# Nanobody replacements against SirA

The target is SirA, the sporulation inhibitor of replication protein from Coprobacillaceae.

Target sequence: MKYVIYRYRDELSNLIHKYPCVIDVFRSIKPDNVYHERQLQQIFADNENINNLIYQNLSLRKGYKRSGNKHYFINELTNEKICCIVNHYYITILSKDKYNIFFDILYQISQSYVIMSKQV

Starting nanobody, numbered sequentially along the chain: QVQLVETGGGLVQPGGSLRLSCTASGFTSSPLFATWYRQAPGKQRELVAVILFLNNEANYTDSVRGRFTISRDNTKNMVYLQMNSLKPEDTAVYYCNVGSSESWGQGTQVTVSS

Structure prediction before any mutation:
């Protein structure tokens, strides 16, 4: 599965937390539309420091490798390979499901991460 | 500084309709969404509706869904709330907000009298 994840700006976190119906409207945004990227910056935070935070959490773990903005983890028991790609305004996770180490780290970094699309 | 002006409130009988208008100015960048809130006496301000300007997608709280419609006019920089089938429970001061502005307008009073 391919998960595309965005992080809401802190300014919007209270609105979204208090009114769940607001998040349904923001989930209607199609993030691969080039014309919307500058407008989306009003809603979503950039990932300037996220590569380093992932690295800091995983650099000593067996099965972890990093190449630029791409992070890889191999489960030693199952040999399943999980990939996390950190783009400027979104994160892509290639995994079996959302119960994995990259999702755990993102949610430790911020409670404002949301899965905006899921592809088989 | 963002300035918000709400108009269109008034006194109406149950089952009646009103159309509220919101004019917003003073932004440093184009806002992406707008909201309507209401505040009844002795209650906290509560969300009523939200609209996203990118695609005009809207959503509502359950108490107004199907009766109220949020919309906007790009050419006039206006946001509207069409309020149909009004009930006494809808009596409140109505406020718009554009983006996540911390500034509030004076609001517009809607009174639904039985």
């Amino acid at each position: 599965m391919k998960y595309v994840i965005y992080r809401y700006r802190d300014e919007l976190s209270n609105l979204i937390h208090k009114y769940p119906c607001v998040i349904d409207v923001f989930r209607s945004i199609k993030p691969d539309n080039v014309y919307h990227e500058r407008q989306l910056q009003q809603i979503f935070a950039d990932n300037e420091n996220i590569n380093n935070l992932i690295y800091q959490n995983l650099s000593l773990r067996k099965g972890y490798k990093r190449s630029g903005n791409k992070h890889y983890f191999i489960n030693e028991l199952t040999n399943e390979k999980i990939c996390c790609i950190v783009n400027h305004y979104y994160i892509t996770i290639l995994s079996k499901d959302k119960y994995n180490i990259f999702f755990d780290i993102l949610y430790q970094i911020s409670q404002s991460y949301v899965i905006m699309s899921k592809q088989v | 500084q963002v300035q918000l002006v709400e108009t269109g409130g008034g006194l109406v009988q149950p089952g009646g309709s009103l159309r509220l208008s919101c004019t917003a100015s003073g932004f440093t960048s184009s806002p992406l969404f707008a909201t309507w809130y209401r505040q009844a006496p002795g209650k906290q301000r509560e969300l009523v509706a939200v609209i996203l300007f990118l695609n005009n997608e809207a959503n509502y709280t359950d108490s107004v869904r199907g009766r109220f419609t949020i919309s906007r006019d790009n050419t006039k920089n206006m946001v509207y709330l069409q309020m149909n089938s009004l009930k006494p429970e809808d009596t409140a001061v109505y406020y718009c907000n554009v983006g996540s502005s911390e500034s509030w307008g004076q609001g517009t009073q809607v009174t639904v009298s039985s």

All structures and effects described here are computed predictions, unverified by experiment.

## S30→N + L32→R + L54→V

The binder with S30→N + L32→R + L54→V is predicted to bind less avidly than the current lead, the starting design. In CDR1, position 30 loses its backbone hydrogen bond to target Q42. R32 forms a salt bridge with target E11, but gives up leucine's contacts with Q39 and I43 and approaches the like-charged R9. In CDR2, V54 keeps its contacts and adds target I43, so the CDR1 changes seem the likelier cost.

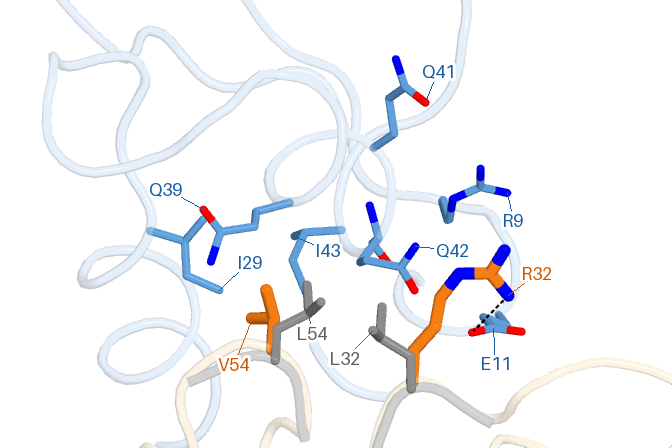
L32→R + L54→V near target R9, E11, Q42 and I43, with the old binder laid onto the new pose (old side chains gray, new orange, target residues blue). These views use one predicted model apiece and draw its polar contacts as dashes; the text follows the consensus of the predictions, so the two can differ.

## S29→G + L54→G + N59→I

Against the current lead, the S29→G + L54→G + N59→I variant is expected to bind far more weakly. It has no reliable binding position, so only the old contacts can guide us. S29 only grazed target Q42, while L54 lay against I29 and Q39. In CDR2, N59 hydrogen-bonded to the backbone of target C21, which isoleucine's side chain cannot do.

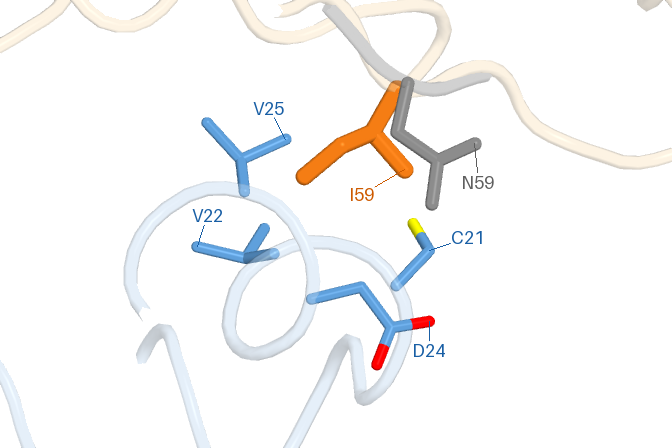
N59→I by target C21, V22, D24 and V25, with the variant laid onto the earlier pose.

## N55→Y + A58→Y + N59→F

Variant N55→Y + A58→Y + N59→F is predicted to be sharply affinity-lowering, with no dependable placement on SirA. Aromatic rings displace two asparagines that hydrogen-bonded to target S28 and C21, and an alanine that skimmed V25. Lost bonds and crowding are both plausible causes.

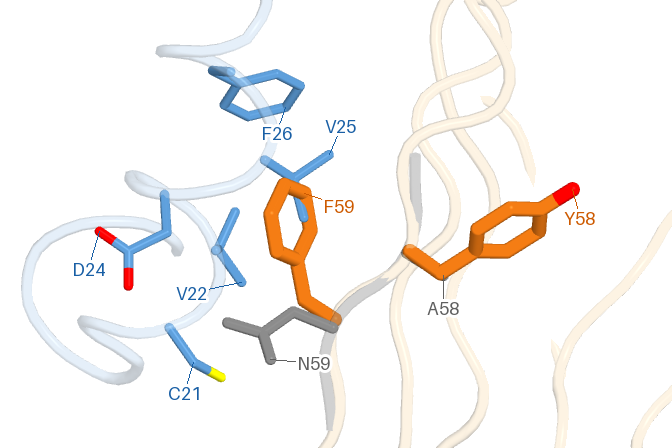
N59→F + A58→Y near target C21, D24 and V25, with the variant laid onto the earlier pose.

## S29→N + L32→W + N59→R

The binder with S29→N + L32→W + N59→R should bind far less avidly than the current lead, according to the prediction, and its pose is unresolved. Tryptophan may be too large where L32 nestled among target Q39, Q42 and I43. However, the N59 amide is also gone again, so the causes cannot be separated.

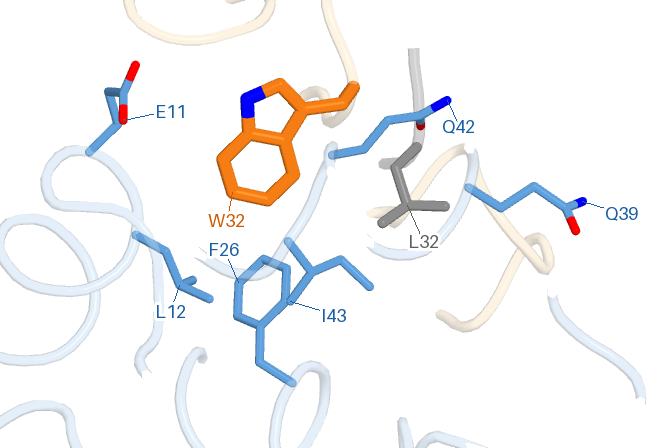
L32→W near target Q39, Q42 and I43.

## L54→G

The L54→G variant is predicted to bind tighter and becomes the current lead. Leucine's contacts with target I29 and Q39 give way to a faint touch on Y35. Binder S30 now reaches target Q39 and L32 reaches Y35, while binder F33, Y37 and L52 lose contact with target L12, Y19 and V25, respectively. The contacts do not clearly explain the gain, though glycine may let the loops settle differently. Its earlier failure in combination probably came from the accompanying replacements.

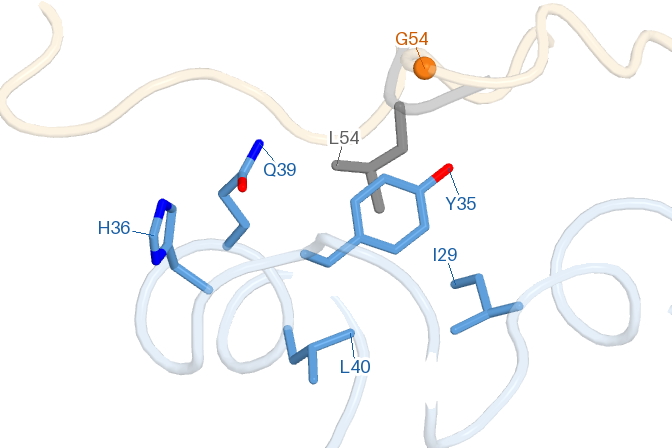
L54→G near target I29, Y35 and Q39.

## G99→S

Variant G99→S is modelled as affinity-preserving and is not carried forward. In CDR3, serine turns a glancing contact with target Q42 into a hydrogen bond, while framework L47 loses target V22. A new polar bond may merely replace bonds to water, yielding little net gain.

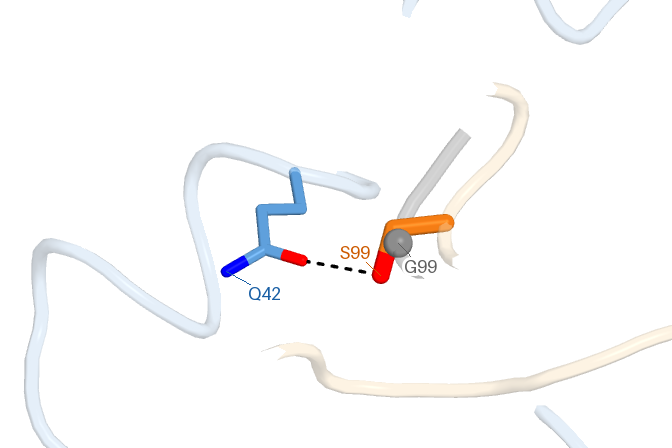
G99→S beside target Q42.

## T28→W + N59→M + S100→I

The binder with T28→W + N59→M + S100→I is expected to bind far less avidly than the current lead, and no convincing complex emerges. Binder T28 had no lasting contact, and S100 only brushed target L12 and Q42. Losing the bond from N59 to target C21 is again the leading suspect.

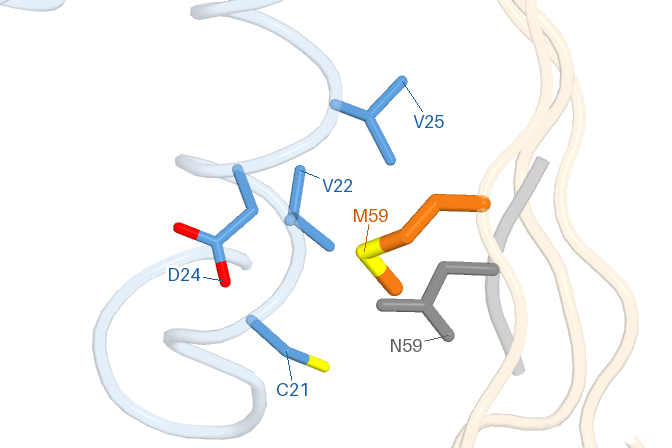
N59→M near target C21, V22, D24 and V25.

## L32→V + G54→L + E57→K

The L32→V + G54→L + E57→K variant and the current lead are predicted to bind about the same, so the lead stands. V32 keeps target Q39, Q42 and I43 but loses Y35, L40 and the backbone bond to Q42. L54 regains target I29 and Q39, and K57 adds V25 to its contact with S28. Since leucine at 54 was previously less favorable, the other replacements may be compensating.

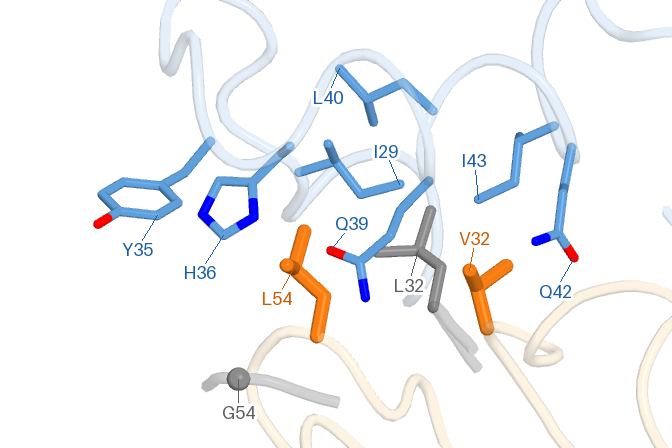
L32→V + G54→L near target I29, Y35, Q39, Q42 and I43.

## S29→N + V50→M + N59→I

Variant S29→N + V50→M + N59→I is computed to be strongly affinity-lowering and cannot be positioned with confidence. S29 was peripheral, but V50 in CDR2 sat against target V22 and V25, next to the C21 backbone held by N59. Two replacements thus disturb the same helix face.

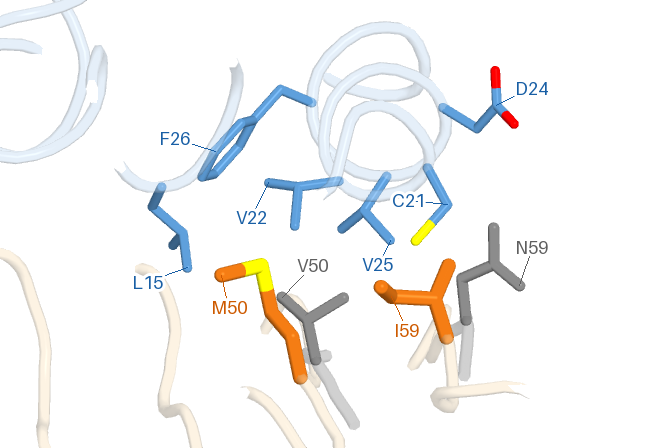
N59→I + V50→M near target C21, V22, V25 and F26.

## L32→A + A58→S + E102→K

The binder with L32→A + A58→S + E102→K is predicted to bind about as avidly as the current lead and is set aside. A32 loses target Y35 and L40 but retains Q39, Q42, I43 and the backbone bond, suggesting that a small side chain suffices. Binder P31 gains a backbone bond to target Q39. Position 58 still only skims target V25, and 102 stays off the interface.

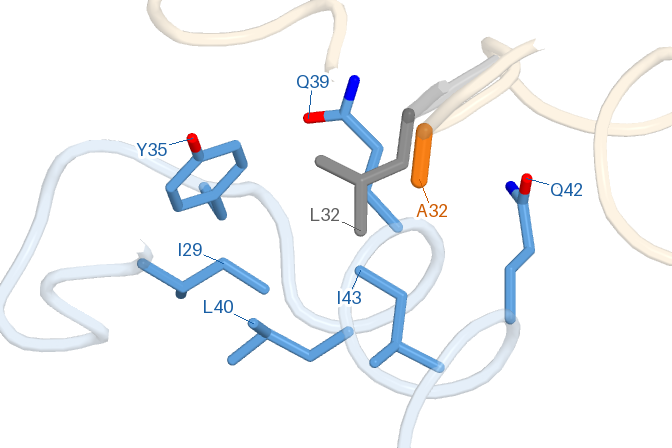
L32→A near target Y35, Q39, L40, Q42 and I43.

## L52→Q + A58→P + G99→Q

Relative to the current lead, the L52→Q + A58→P + G99→Q variant is expected to bind much more weakly, with no trustworthy pose. Glutamine puts a polar group where L52 in CDR2 covered target I29 and Y35, and proline may distort the backbone at 58. Position 99 had little contact to lose, though its added bulk could also matter.

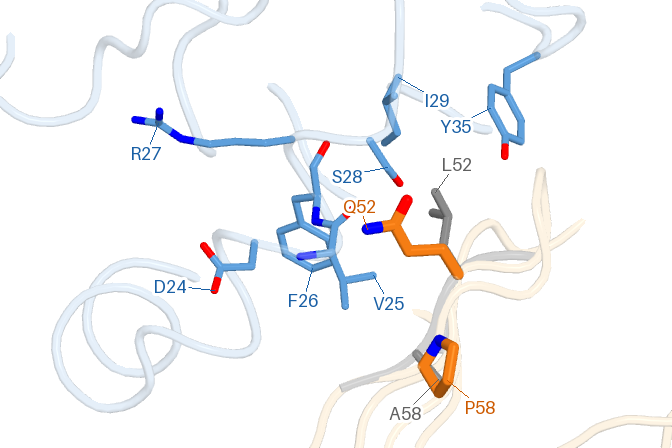
L52→Q + A58→P near target V25, I29 and Y35, with the variant laid onto the earlier pose.

## V50→M

Variant V50→M is predicted to be severely affinity-lowering, and this replacement alone leaves the binding position undefined. Methionine is hydrophobic like valine, but longer and unbranched, so the fit against target V22 and V25 appears to depend on compact shape. This could also account for the earlier failure that included M50.

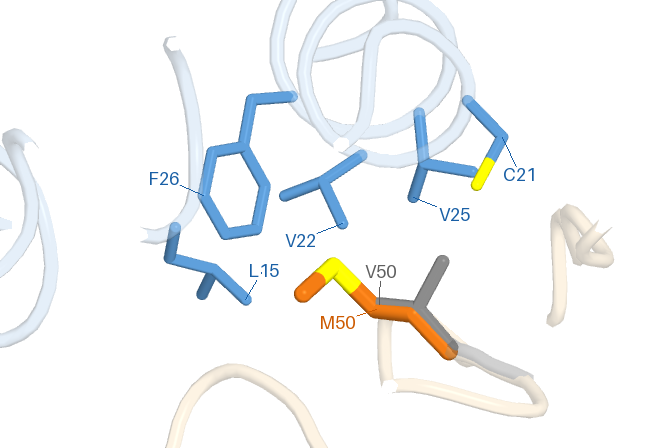
V50→M by target V22, V25 and F26, with the variant laid onto the earlier pose.

## F33→W + E57→K + G99→N

The binder with F33→W + E57→K + G99→N should bind about as avidly as the current lead in the model, and is not retained. In CDR1, W33 meets target F26 and I43 as phenylalanine did, so either ring seems to fit. K57 adds target V25 and N99 hydrogen-bonds to Q42, but binder L32 loses its own bond to Q42, perhaps offsetting those gains.

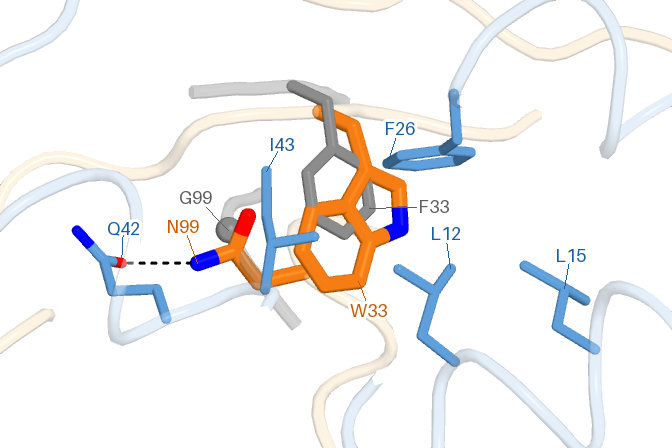
F33→W + G99→N near target F26, Q42 and I43.

## V50→W + L52→E + G54→A

The V50→W + L52→E + G54→A variant is predicted to bind far more weakly than the current lead and finds no settled placement. Tryptophan probably overfills the space by target V22 and V25, as methionine seemed to. Glutamate also brings a charge to where leucine met target I29 and Y35. The effect of A54 cannot be distinguished.

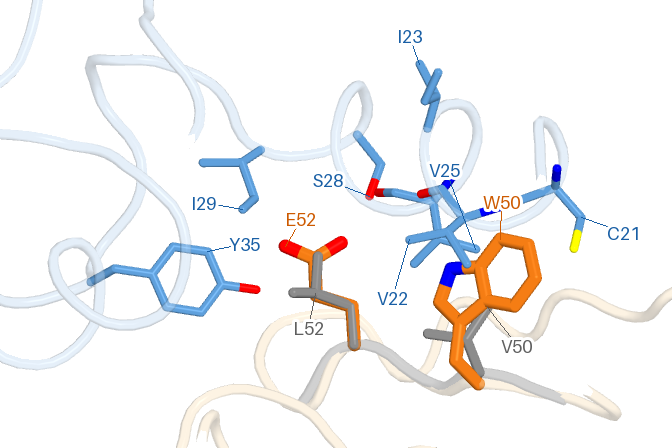
V50→W + L52→E near target V22, V25, I29 and Y35.

## S30→P + L32→A + E102→K

Variant S30→P + L32→A + E102→K is modelled as affinity-enhancing and becomes the current lead. P30 keeps serine's contact with target Q39 and backbone bond to Q42, A32 again sheds Y35 and L40, and K102 remains clear of SirA. Binder P31 bonds to target Q39, and L52 gains V25 and F26. A32 and K102 were neutral alongside S58, which points toward proline, perhaps stiffening CDR1 in a suitable shape, although P30 is not tested alone.

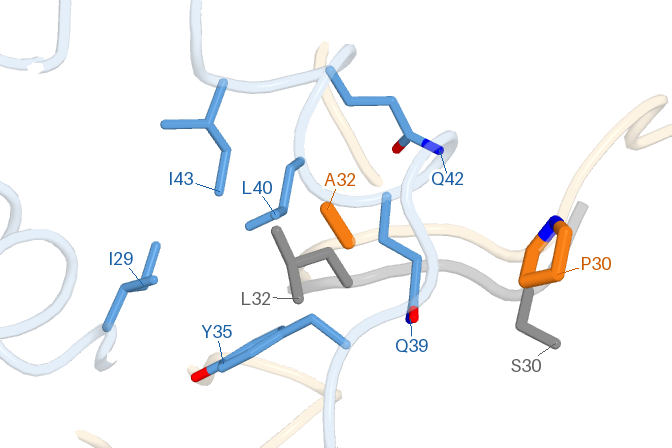
L32→A + S30→P near target Q39, Q42 and I43.

## A58→S

The binder with A58→S is expected to bind about as avidly as the current lead, which keeps alanine. Either residue only grazes target V25, though binder N55 loses its bond to the backbone of target S28. This neutral result suggests that S58 was not masking an earlier gain, strengthening the case for P30.

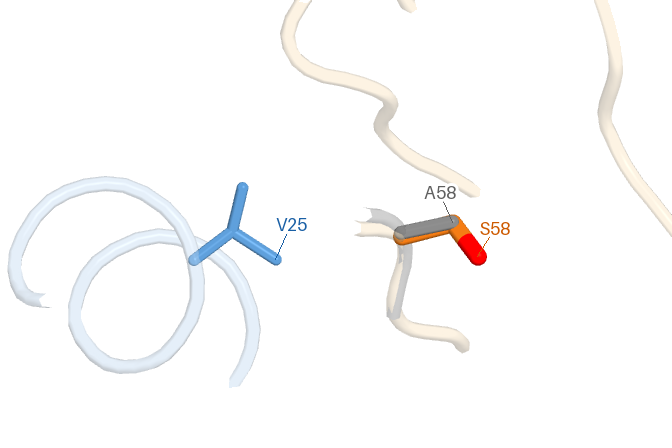
A58→S beside target V25.

## E57→A + G99→N + S100→L

The E57→A + G99→N + S100→L variant is predicted to bind tighter and takes over as the current lead. Where serine hardly reached target L12, L100 lies against E11, L12 and L15. The backbones of N99 and L100 both hydrogen-bond to target R9, while A57 loosens its contact with S28. In CDR1, S29 gains a bond to target Q42 as P30 and A32 lose theirs. Covering the two target leucines is a plausible source of the gain, but the replacements share the credit.

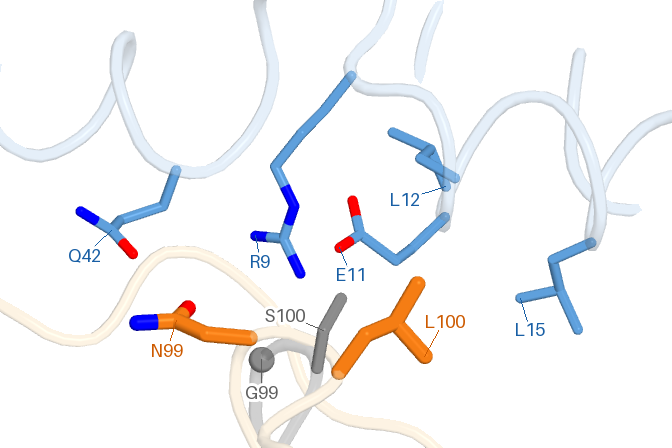
S100→L + G99→N near target R9, E11, L12, L15 and Q42.

## L100→F

Variant L100→F is predicted to be affinity-preserving, and the current lead keeps leucine. The ring covers the same target E11, L12 and L15, although both backbone bonds to R9 disappear. Hydrophobic coverage may therefore matter more here than those bonds.

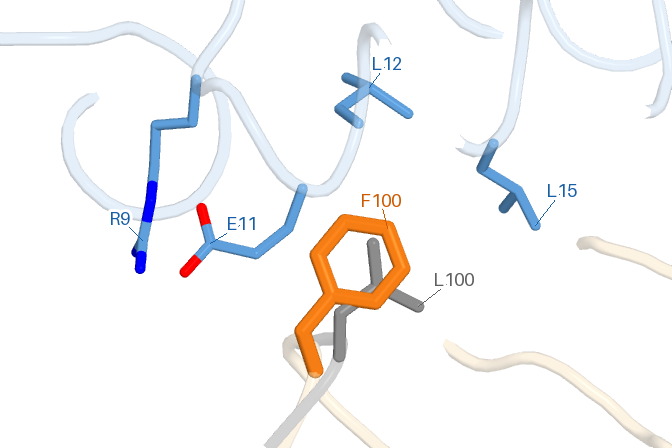
L100→F near target R9, E11, L12 and L15.

## N59→D + N99→P + L100→V

The binder with N59→D + N99→P + L100→V is expected to bind less avidly than the current lead and is dropped. D59 still touches target C21 but loses the hydrogen bond, since aspartate lacks asparagine's donor group, and it sits near the like-charged D24. P99 and V100 make no bonds to target R9, and valine no longer reaches E11, L12 or L15. Both regions plausibly contribute.

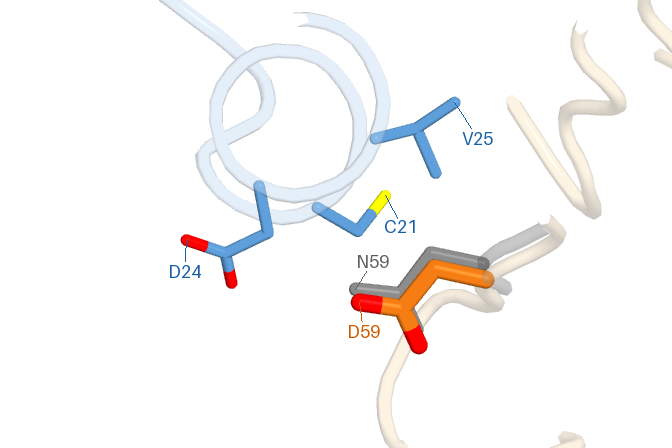
N59→D near target C21, D24 and V25.

## What SirA asks of a binder

The best design overall carries S30→P + L32→A + L54→G + E57→A + G99→N + S100→L + E102→K. Its modelled interface is confident, and it is predicted to bind far more tightly than the starting nanobody.

Final sequence: QVQLVETGGGLVQPGGSLRLSCTASGFTSPPAFATWYRQAPGKQRELVAVILFGNNAANYTDSVRGRFTISRDNTKNMVYLQMNSLKPEDTAVYYCNVNLSKSWGQGTQVTVSS

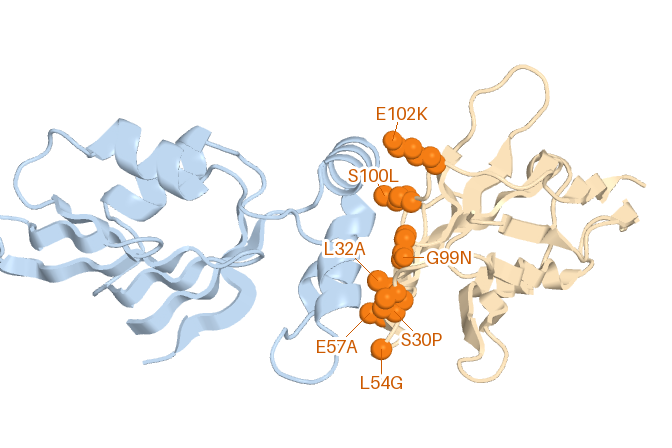
The whole final complex, with orange spheres marking the side chains that differ from the start.

The predictions favor a hydrophobic center: compact V50 against target V22, V25 and F26, L52 against F26, I29 and Y35, and an aromatic at 33 against F26 and I43. Around it, binder N59 hydrogen-bonds to target C21, N55 to S28 and Y35, and the backbone of framework L47 to Y19. Every variant that replaces N59 fares worse, although none changes it alone.

In the loops, the predictions favor proline at 30 with a small residue at 32 along target Q39, Q42 and I43, glycine at 54, and leucine or phenylalanine at 100 over target L12 and L15. Positions 57 and 102 appear tolerant, and 58 accepts alanine or serine.

The clearest thing to avoid is a larger side chain at 50. On evidence from combined replacements, the predictions also disfavor polar or charged residues at 52, arginine or tryptophan at 32, and any loss of the N59 amide.